The binder covers a mostly helical face of its target, a DUF4265 domain-containing protein from Gammaproteobacteria. This surface combines exposed phenylalanines and a methionine with clusters of acidic side chains, several lysines and the loops between its structural elements.

Target sequence: MTIKFSDVLDLFEMVNFGSPYDHQGYICKSTGKTYFYSEFGDNEEELPDDIDEEKYLMIPHKSELNLGRDLVFSFTMEHLPSEYEKIRSIFRSKGAYARFKSLLEASGKIEQWYKFETEHTEKALRDWCSVQDIEISG

The starting design is an 89-residue minibinder that meets this surface with two helices and adjoining loops: GGYWYDYNIYYANIDDYDTNNADDVYKLVEDILIDLSDSVDQFFDAIKHLLAVNKAKKIEKHFKALVKLQEKLLKLLAKAVKLYLKLIQ

This is the structural model for those sequences.
């Protein structure tokens, strides 16, 4: 099947808002149509009655693609190696990402982080599509 | 620790706290307040991305998701505050 990468990315972004079990995303293998489910009921359309593994793919959470804390540590080693231990310490308590972003703002690195995160997220998601035999356009 | 402290992707769950202990319930209140702030931050990250890719029409969908998450967290906060007040009486 062929699907626009922007549609896969849009679904991935919605799936990764909130907690891992708050939202789920599916791609129909035969049509490439995307479906968004929310535990909160704010999805615009109901899931098809025939949701199953044979016909649909479930969008992975960012943690399944190693796009969480490990990505932060990789960025830090490349762009802020002198802050590496401080940033590791930040991720030992709740609210870590906000503190990480504040540190990056203070050191003038926040825009480099957003670019790094975007590029690695898109690469990881394109790689996932390839593993699932999804052809992507765009 | 480890996985659970990645981008704070797991919001507070009352079952993880000793609701008979005032210090634990106070910690729950603090964690919920952090979660409220983190969810707004996550929303602004989403807005920044959507504007960058010229998909402003999708902002409303993300805002609806934020509103629902905030409603859940505020209900939990109200419960946690009532528990705390009961414990310190």
């Amino acid at each position: 099947m062929t699907i626009k990468f922007s549609d896969v990315l849009d679904l991935f972004e919605m799936v990764n808002f909130g907690s891992p079990y708050d939202h789920q995303g599916y791609i129909c293998k035969s049509t490439g149509k995307t479906y968004f489910y929310s535990e909160f009921g704010d999805n615009e359309e109901e899931l098809p009655d025939d949701i199953d593994e044979e016909k649909y793919l479930m969008i992975p959470h960012k943690s399944e693609l190693n796009l969480g804390r490990d990505l932060v540590f990789s960025f830090t080693m490349e762009h802020l190696p002198s802050e590496y231990e401080k940033i590791r310490s930040i991720f030992r308590s709740k609210g870590a990402y906000a503190r990480f972003k504040s540190l990056l703002e203070a050191s003038g690195k926040i825009e480099q982080w957003y670019k790094f995160e975007t590029e690695h997220t898109e690469k990881a998601l394109r790689d996932w599509c390839s593993v699932q035999d999804i052809e992507i356009s765009g | 620790g480890g996985y659970w402290y990645d981008y704070n992707i797991y919001y507070a769950n009352i079952d993880d706290y000793d609701t008979n202990n005032a210090d634990d319930v106070y910690k729950l209140v603090e964690d919920i307040l952090i979660d409220l702030s983190d969810s707004v931050d996550q929303f602004f990250d989403a807005i920044k991305h959507l504007l960058a890719v010229n998909k402003a029409k999708k902002i409303e969908k993300h805002f609806k998701a934020l509103v629902k998450l905030q409603e859940k967290l505020l209900k939990l906060l109200a419960k946690a505050v009532k528990l705390y007040l009961k414990l310190i009486q």

All structures here are computed, and the effect of each edit is inferred from those predictions rather than measured. Each candidate makes one edit to the working design, the most favored binder sequence up to that point.

## Candidate 1: H49K

Would you expect H49K to loosen the binder's hold on the target? No, it is predicted to tighten it. In the binder's first helix, H49 touches and hydrogen-bonds to the target's E13. Lysine forms salt bridges with both E13 and the target's E117, so its length and positive charge probably suit this acidic pair. Binder I9 also gains contact with target P20, and binder D45 a hydrogen bond to target Y97. H49K enters the working design.

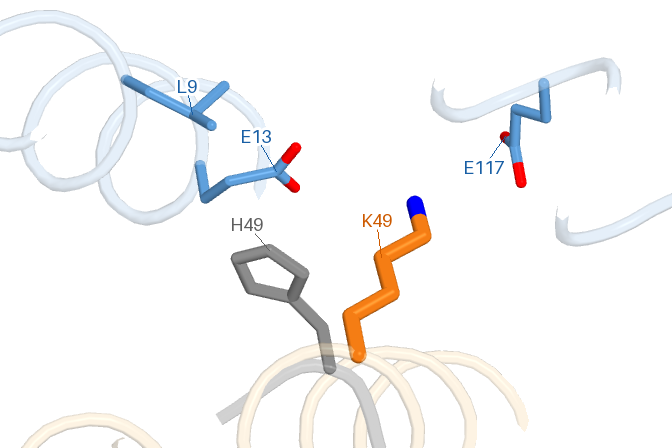
H49K is shown with the old side chain in gray, the new one in orange, and target L9, E13 and E117 in blue. Throughout, dashed lines are the polar contacts of just the one model drawn; a bond that most other predictions lack is treated as absent in the text.

## Candidate 2: N8T

Would N8T be a step backward? No, in the predictions it is more like standing still. N8, in the binder's opening loop, only grazes target K94. Threonine rests against target F91 and Y97, while binder I9 loses its contact with target P20. The gain and loss may cancel, and N8 stays.

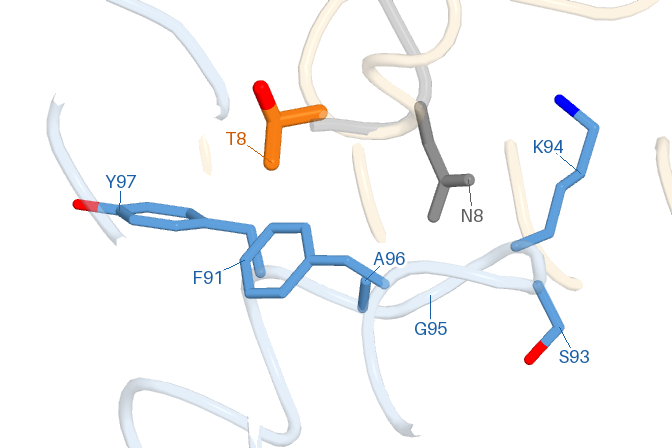
N8T is shown with target F91, K94, Y97 and their neighbors.

## Candidate 3: A65S

In which direction does A65S move binding? Neither, as modelled. A65 in the binder's second helix lies against target F17. Serine keeps that contact and hydrogen-bonds to target D42, but the new bond may only repay the cost of taking the hydroxyl out of water. Alanine is kept.

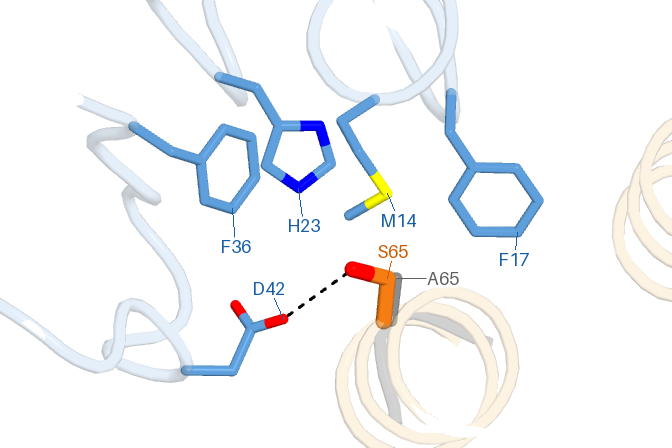
A65S appears among target M14, F17, H23, F36 and D42.

## Candidate 4: K48L

Can K48L be regarded as beneficial for engaging the target? No, it is predicted to be inconsequential. Lysine and leucine at this first-helix position both lean on target Y114. That suggests the contact relies on the hydrocarbon part of the side chain, which either residue supplies. The edit is not carried forward.

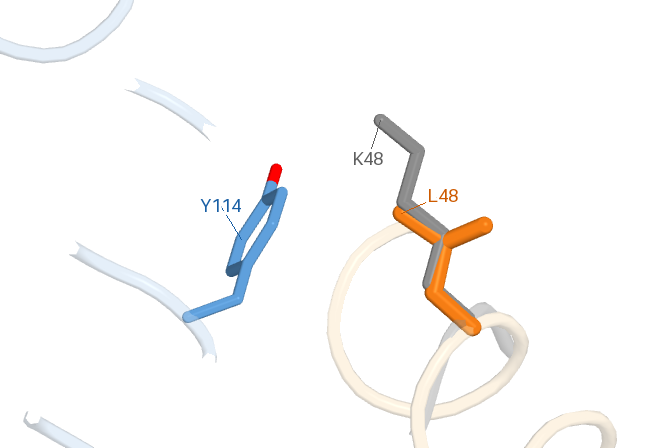
K48L is shown beside target Y114.

## Candidate 5: A65K

Would A65K make the binder worse at binding or better? Worse, by prediction. Where alanine touches only target F17, lysine also reaches target M14, F36 and D42, forming a salt bridge with the last. The extra contacts do not explain the decline. Since the small serine is tolerated here, a long, charged side chain may crowd this largely hydrophobic patch or be costly to bury. A65 remains.

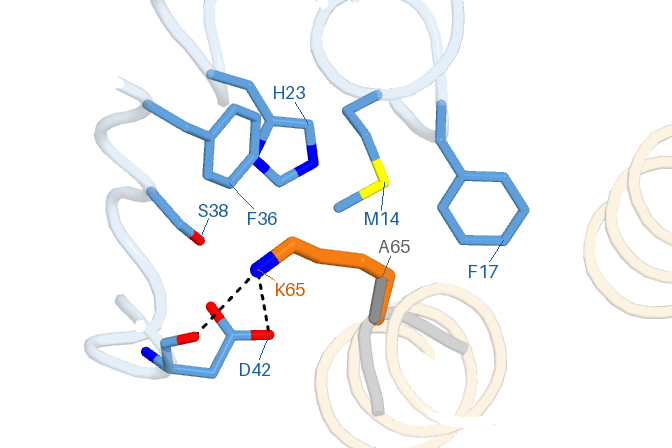
A65K appears with nearby target residues including M14, F17, F36 and D42.

## Candidate 6: K61R

Would you expect K61R to loosen the hold on the target? No, the modelled hold is about the same. K61 in the second helix contacts target M14, F36 and E44. Arginine keeps M14 and E44 and forms a salt bridge with the glutamate, but gives up F36. This looks like an even trade, and lysine stays.

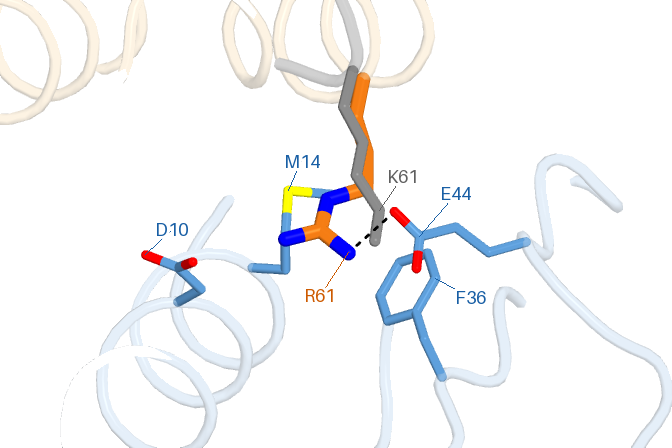
K61R is shown with target D10, M14, F36 and E44.

## Candidate 7: K61W

Would K61W set the binder back? No, predicted binding stands still. Tryptophan keeps target M14 and F36, leaves E44, and adds target F17 and H23. Next door, binder H62 shifts from target M14 to F17. Position 61 seems to accept either a long cation or a broad aromatic ring without preference. The working design is unchanged.

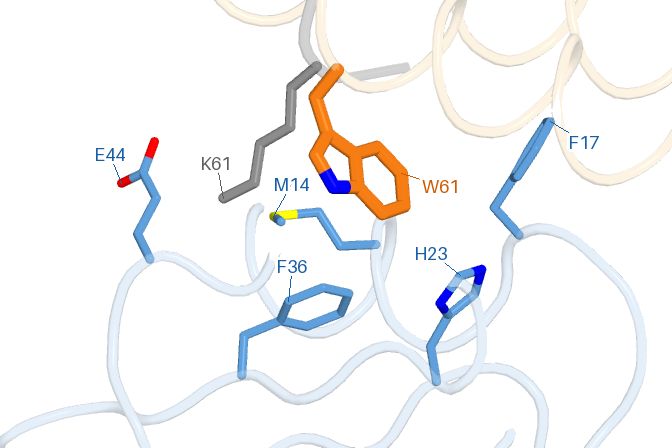
K61W appears among target M14, F17, H23, F36 and E44.

## Candidate 8: K48I

Which way does binding go with K48I? The prediction shows no clear movement. Isoleucine sits against target Y114, as lysine and leucine do, so a purely hydrophobic side chain again seems to offer no advantage. Contacts from binder F43 to target F17 and from binder K55 to target D10 drop out at no evident cost. The edit is set aside.

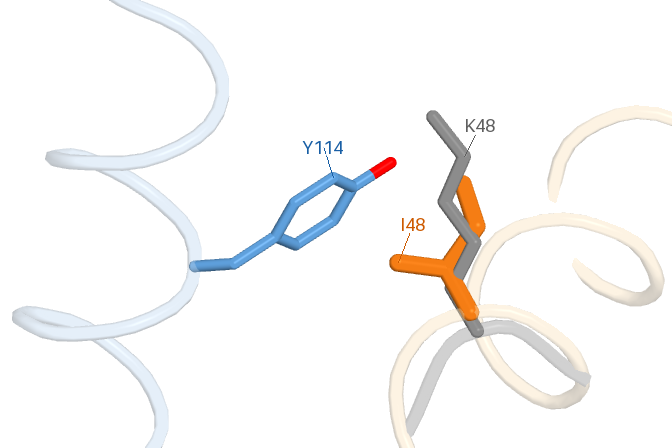
K48I is shown next to target Y114.

## Candidate 9: D45F

Is D45F beneficial for engaging the target? No, it is predicted to be severely detrimental. D45 in the first helix hydrogen-bonds to target Y97 and forms a salt bridge with target K101. With phenylalanine, the binder cannot be placed reliably, so its new contacts are unknown. A plausible reading is that a bulky, nonpolar ring fits poorly where a small carboxylate serves two polar partners. D45 is retained.

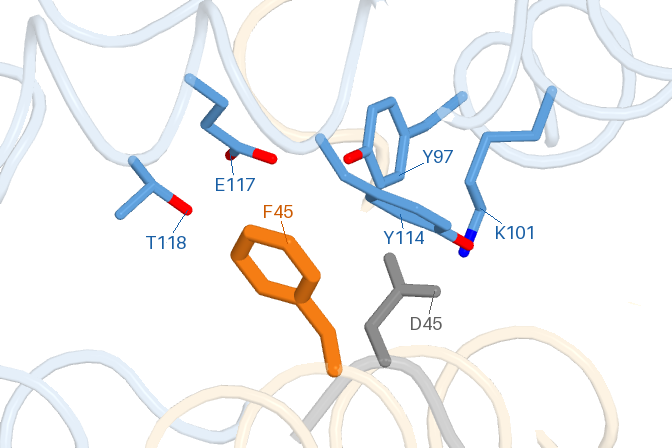
D45F is drawn with target Y97, K101, Y114, E117 and T118.

## Candidate 10: S39M

Would S39M make binding worse or better? Neither, as computed. S39 in the first helix just brushes target F17. The longer methionine settles against target F17 and G18, and binder H62 also picks up F17. Several binder residues already surround that ring, which may be why further cover adds little. Serine stays.

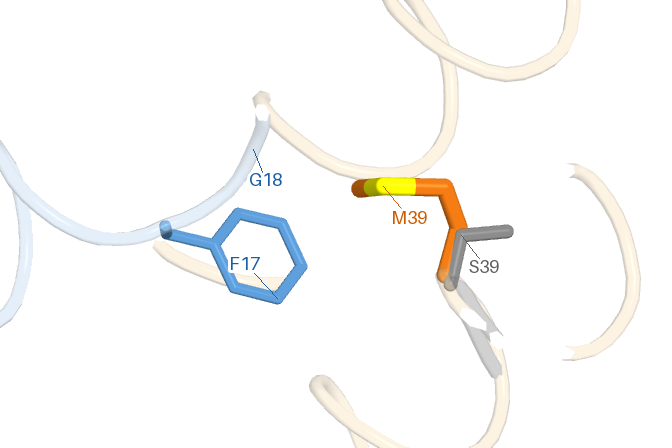
S39M is shown beside target F17 and G18.

## Candidate 11: D38T

Should D38T be expected to loosen the binder's grip? No, the predicted grip is essentially unchanged. D38 in the first helix makes only glancing contact with target G95 and A98, and threonine has no lasting target partner. Binder N8 gains target A96, while binder I9 loses target P20 and binder D45 loses its hydrogen bond to target Y97. The aspartate at 38 appears dispensable, but the edit is not adopted.

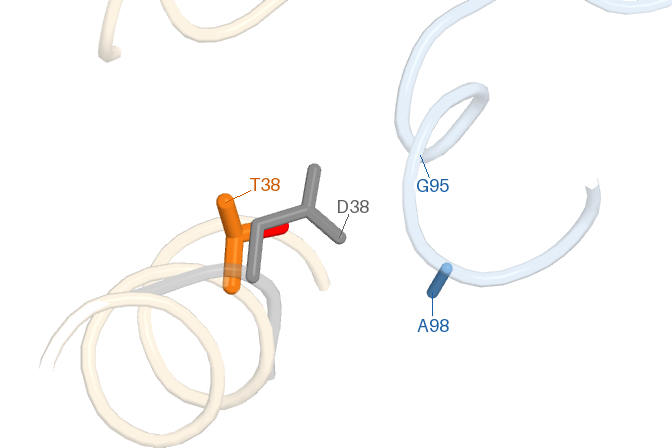
D38T appears with target G95 and A98.

## Candidate 12: K48R

Would K48R be a step backward? No, it is a predicted step forward. Arginine preserves the contact with target Y114 and adds a salt bridge to target E117, while binder Y10 gains contact with target Y21. Lysine, leucine and isoleucine all reach Y114 without that bridge, so the likely advantage is arginine's ability to lie against the ring and present its charge to the glutamate. K48R joins H49K in the working design.

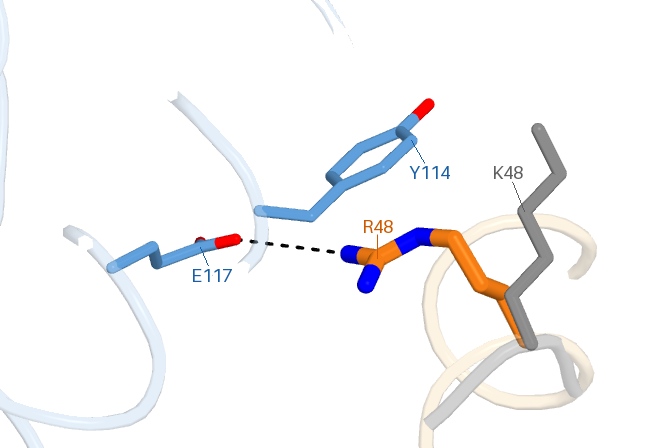
K48R is shown with target Y114 and E117.

## Candidate 13: W4F

Does W4F shift binding upward or downward? In the predictions, neither. W4 in the binder's opening loop scarcely meets target R69, whereas phenylalanine lies against it. Aromatic rings often pair well with arginine, but a contact so near the chain's end may be too mobile to matter. Tryptophan is kept.

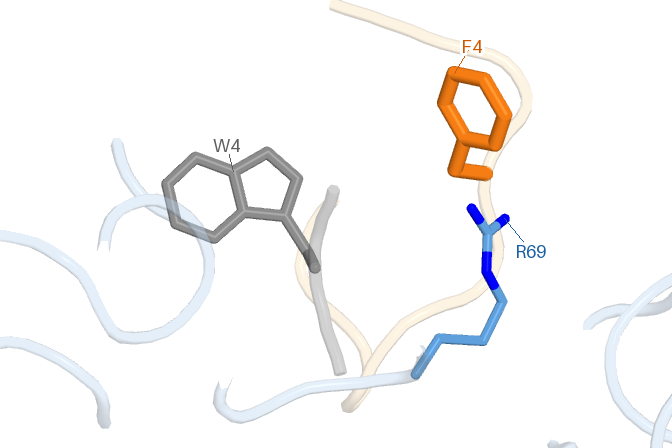
W4F is shown near target R69, with the old binder laid onto the new pose.

## Candidate 14: D38P

Can D38P be counted as a benefit? No, it does major harm to predicted binding. In the working design D38 only skims target K94 and G95, and proline finds no stable contact. Binder Y10 loses target Y21 and binder F43 loses target F17, although binder Q42 gains a hydrogen bond to the backbone of target N16.

Because threonine is tolerated here without a target partner, the trouble probably lies in the binder's backbone. Proline lacks the amide hydrogen that a helix needs and could distort the first helix. D38 stays.

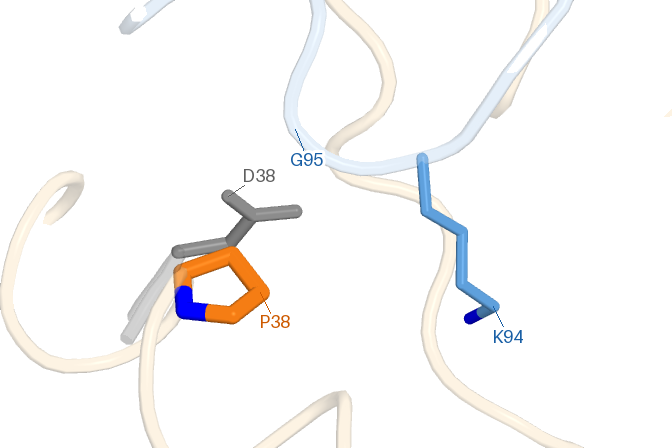
D38P appears with target K94 and G95.

## Candidate 15: L69I

Would L69I leave the binder worse at binding or better? Better, as modelled. L69 in the second helix touches target F40, while isoleucine touches both F40 and target F17. Branching closer to the backbone may let it fit against the two rings.

The binder's opening loop gains contacts too: Y7 meets target W113, and Y11 hydrogen-bonds to target D22 and the backbone of target S19. These may contribute to the improvement. L69I is carried forward with H49K and K48R.

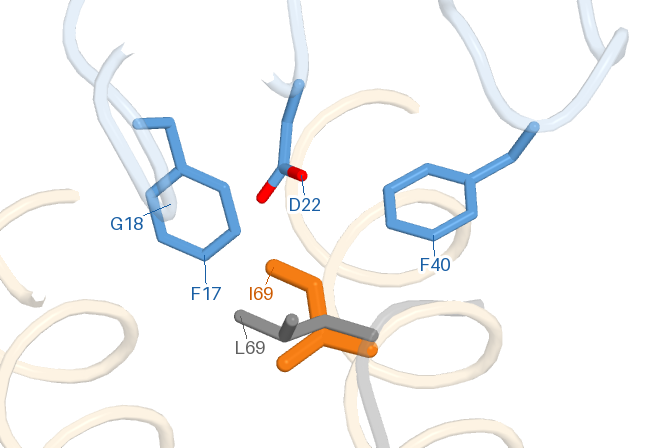
L69I is shown among target F17, G18, D22 and F40.

## Candidate 16: D41S

Would you expect D41S to loosen the hold on the target? Yes, the predicted hold loosens. D41 in the first helix forms a salt bridge with target K101, which serine replaces with a hydrogen bond. Binder Y11 also loses its hydrogen bonds to target S19 and D22. A neutral hydroxyl seems a poor substitute for a negative charge beside this lysine, and D41 is retained.

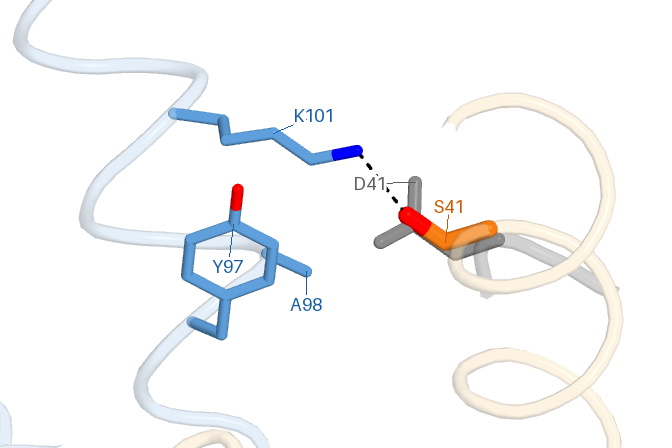
D41S appears with target Y97, A98 and K101.

## Candidate 17: I9T

Is I9T a step backward? No, computed binding stays roughly where it is. In the opening loop, isoleucine grazes target G18, S19 and P20, and threonine has similarly faint contact with target S19, P20 and K94. Binder Q42 gains contact with target G18, while binder Y7 loses target V72 and W113 and binder Y11 loses its bond to target D22. Neither side chain at position 9 seems engaged enough to matter, and isoleucine stays.

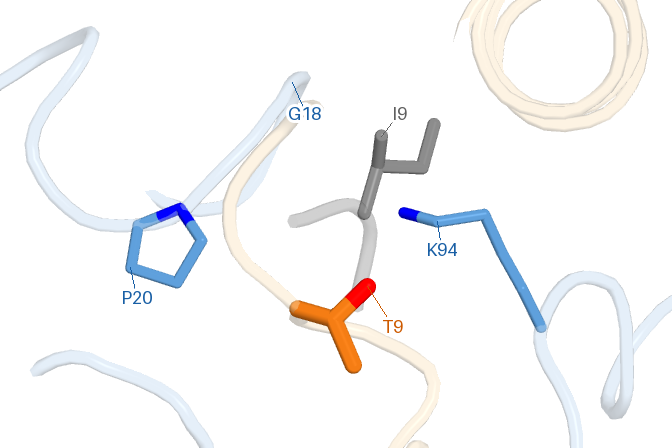
I9T is shown with target G18, P20 and K94.

## Candidate 18: R48M

In which direction does R48M move binding? Downward: predicted binding deteriorates. Methionine keeps the contact with target Y114 but cannot form the salt bridge to target E117. Binder D45 gains contacts with target Y97 and K101 and a hydrogen bond to Y114, while binder K58 loses a contact with target D10. The result fits the other edits at position 48, where touching Y114 without bridging to E117 appears to fall short of arginine. R48 stays.

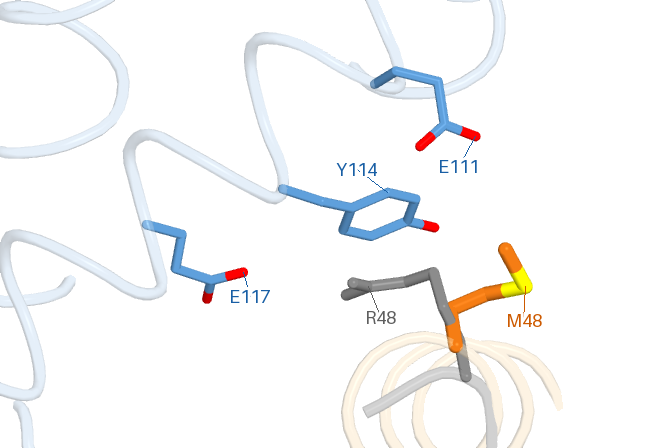
R48M appears with target E111, Y114 and E117.

## The resulting design

The best design overall carries K48R, H49K and L69I. It is predicted to bind far better than the starting design, and its interface is modelled with confidence.

Final sequence: GGYWYDYNIYYANIDDYDTNNADDVYKLVEDILIDLSDSVDQFFDAIRKLLAVNKAKKIEKHFKALVKIQEKLLKLLAKAVKLYLKLIQ

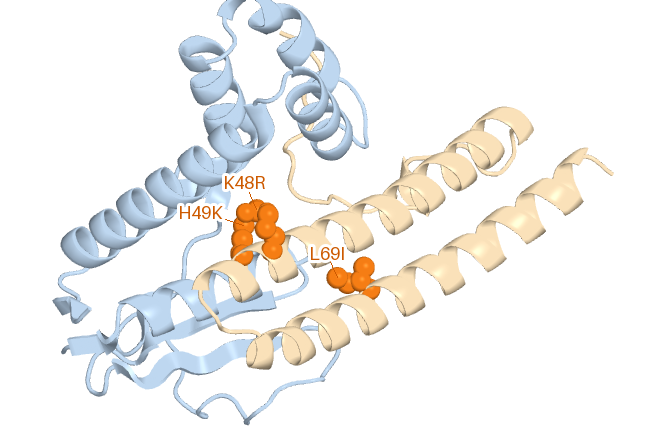
The whole final complex is shown with the target in pale blue, the binder in pale orange, and the side chains that differ from the start as orange spheres.

## What does this target want from a binder?

The predictions favor a first helix with charges matched to the target: acidic D41 and D45 facing target K101, arginine at 48 reaching target Y114 and E117, and lysine at 49 pairing with target E13 and E117. Around target F17 and F40 they favor a close hydrophobic fit, with isoleucine at binder position 69 and a small residue, alanine or serine, at 65.

Other contacts support the modelled interface, though no candidate tests them directly. Binder Q42, F43, H62 and L66 surround target F17, binder D35 pairs with target K94, and binder K55 and K58 pair with target D10. Tyrosines in the binder's opening loop extend the covered surface.

The substitutions tried at binder positions 4, 8, 9, 39 and 61 make little predicted difference, even when they add contacts. What the predictions disfavor is lysine at 65, proline within the first helix at 38, and trading the salt bridges at 41, 45 or 48 for uncharged side chains.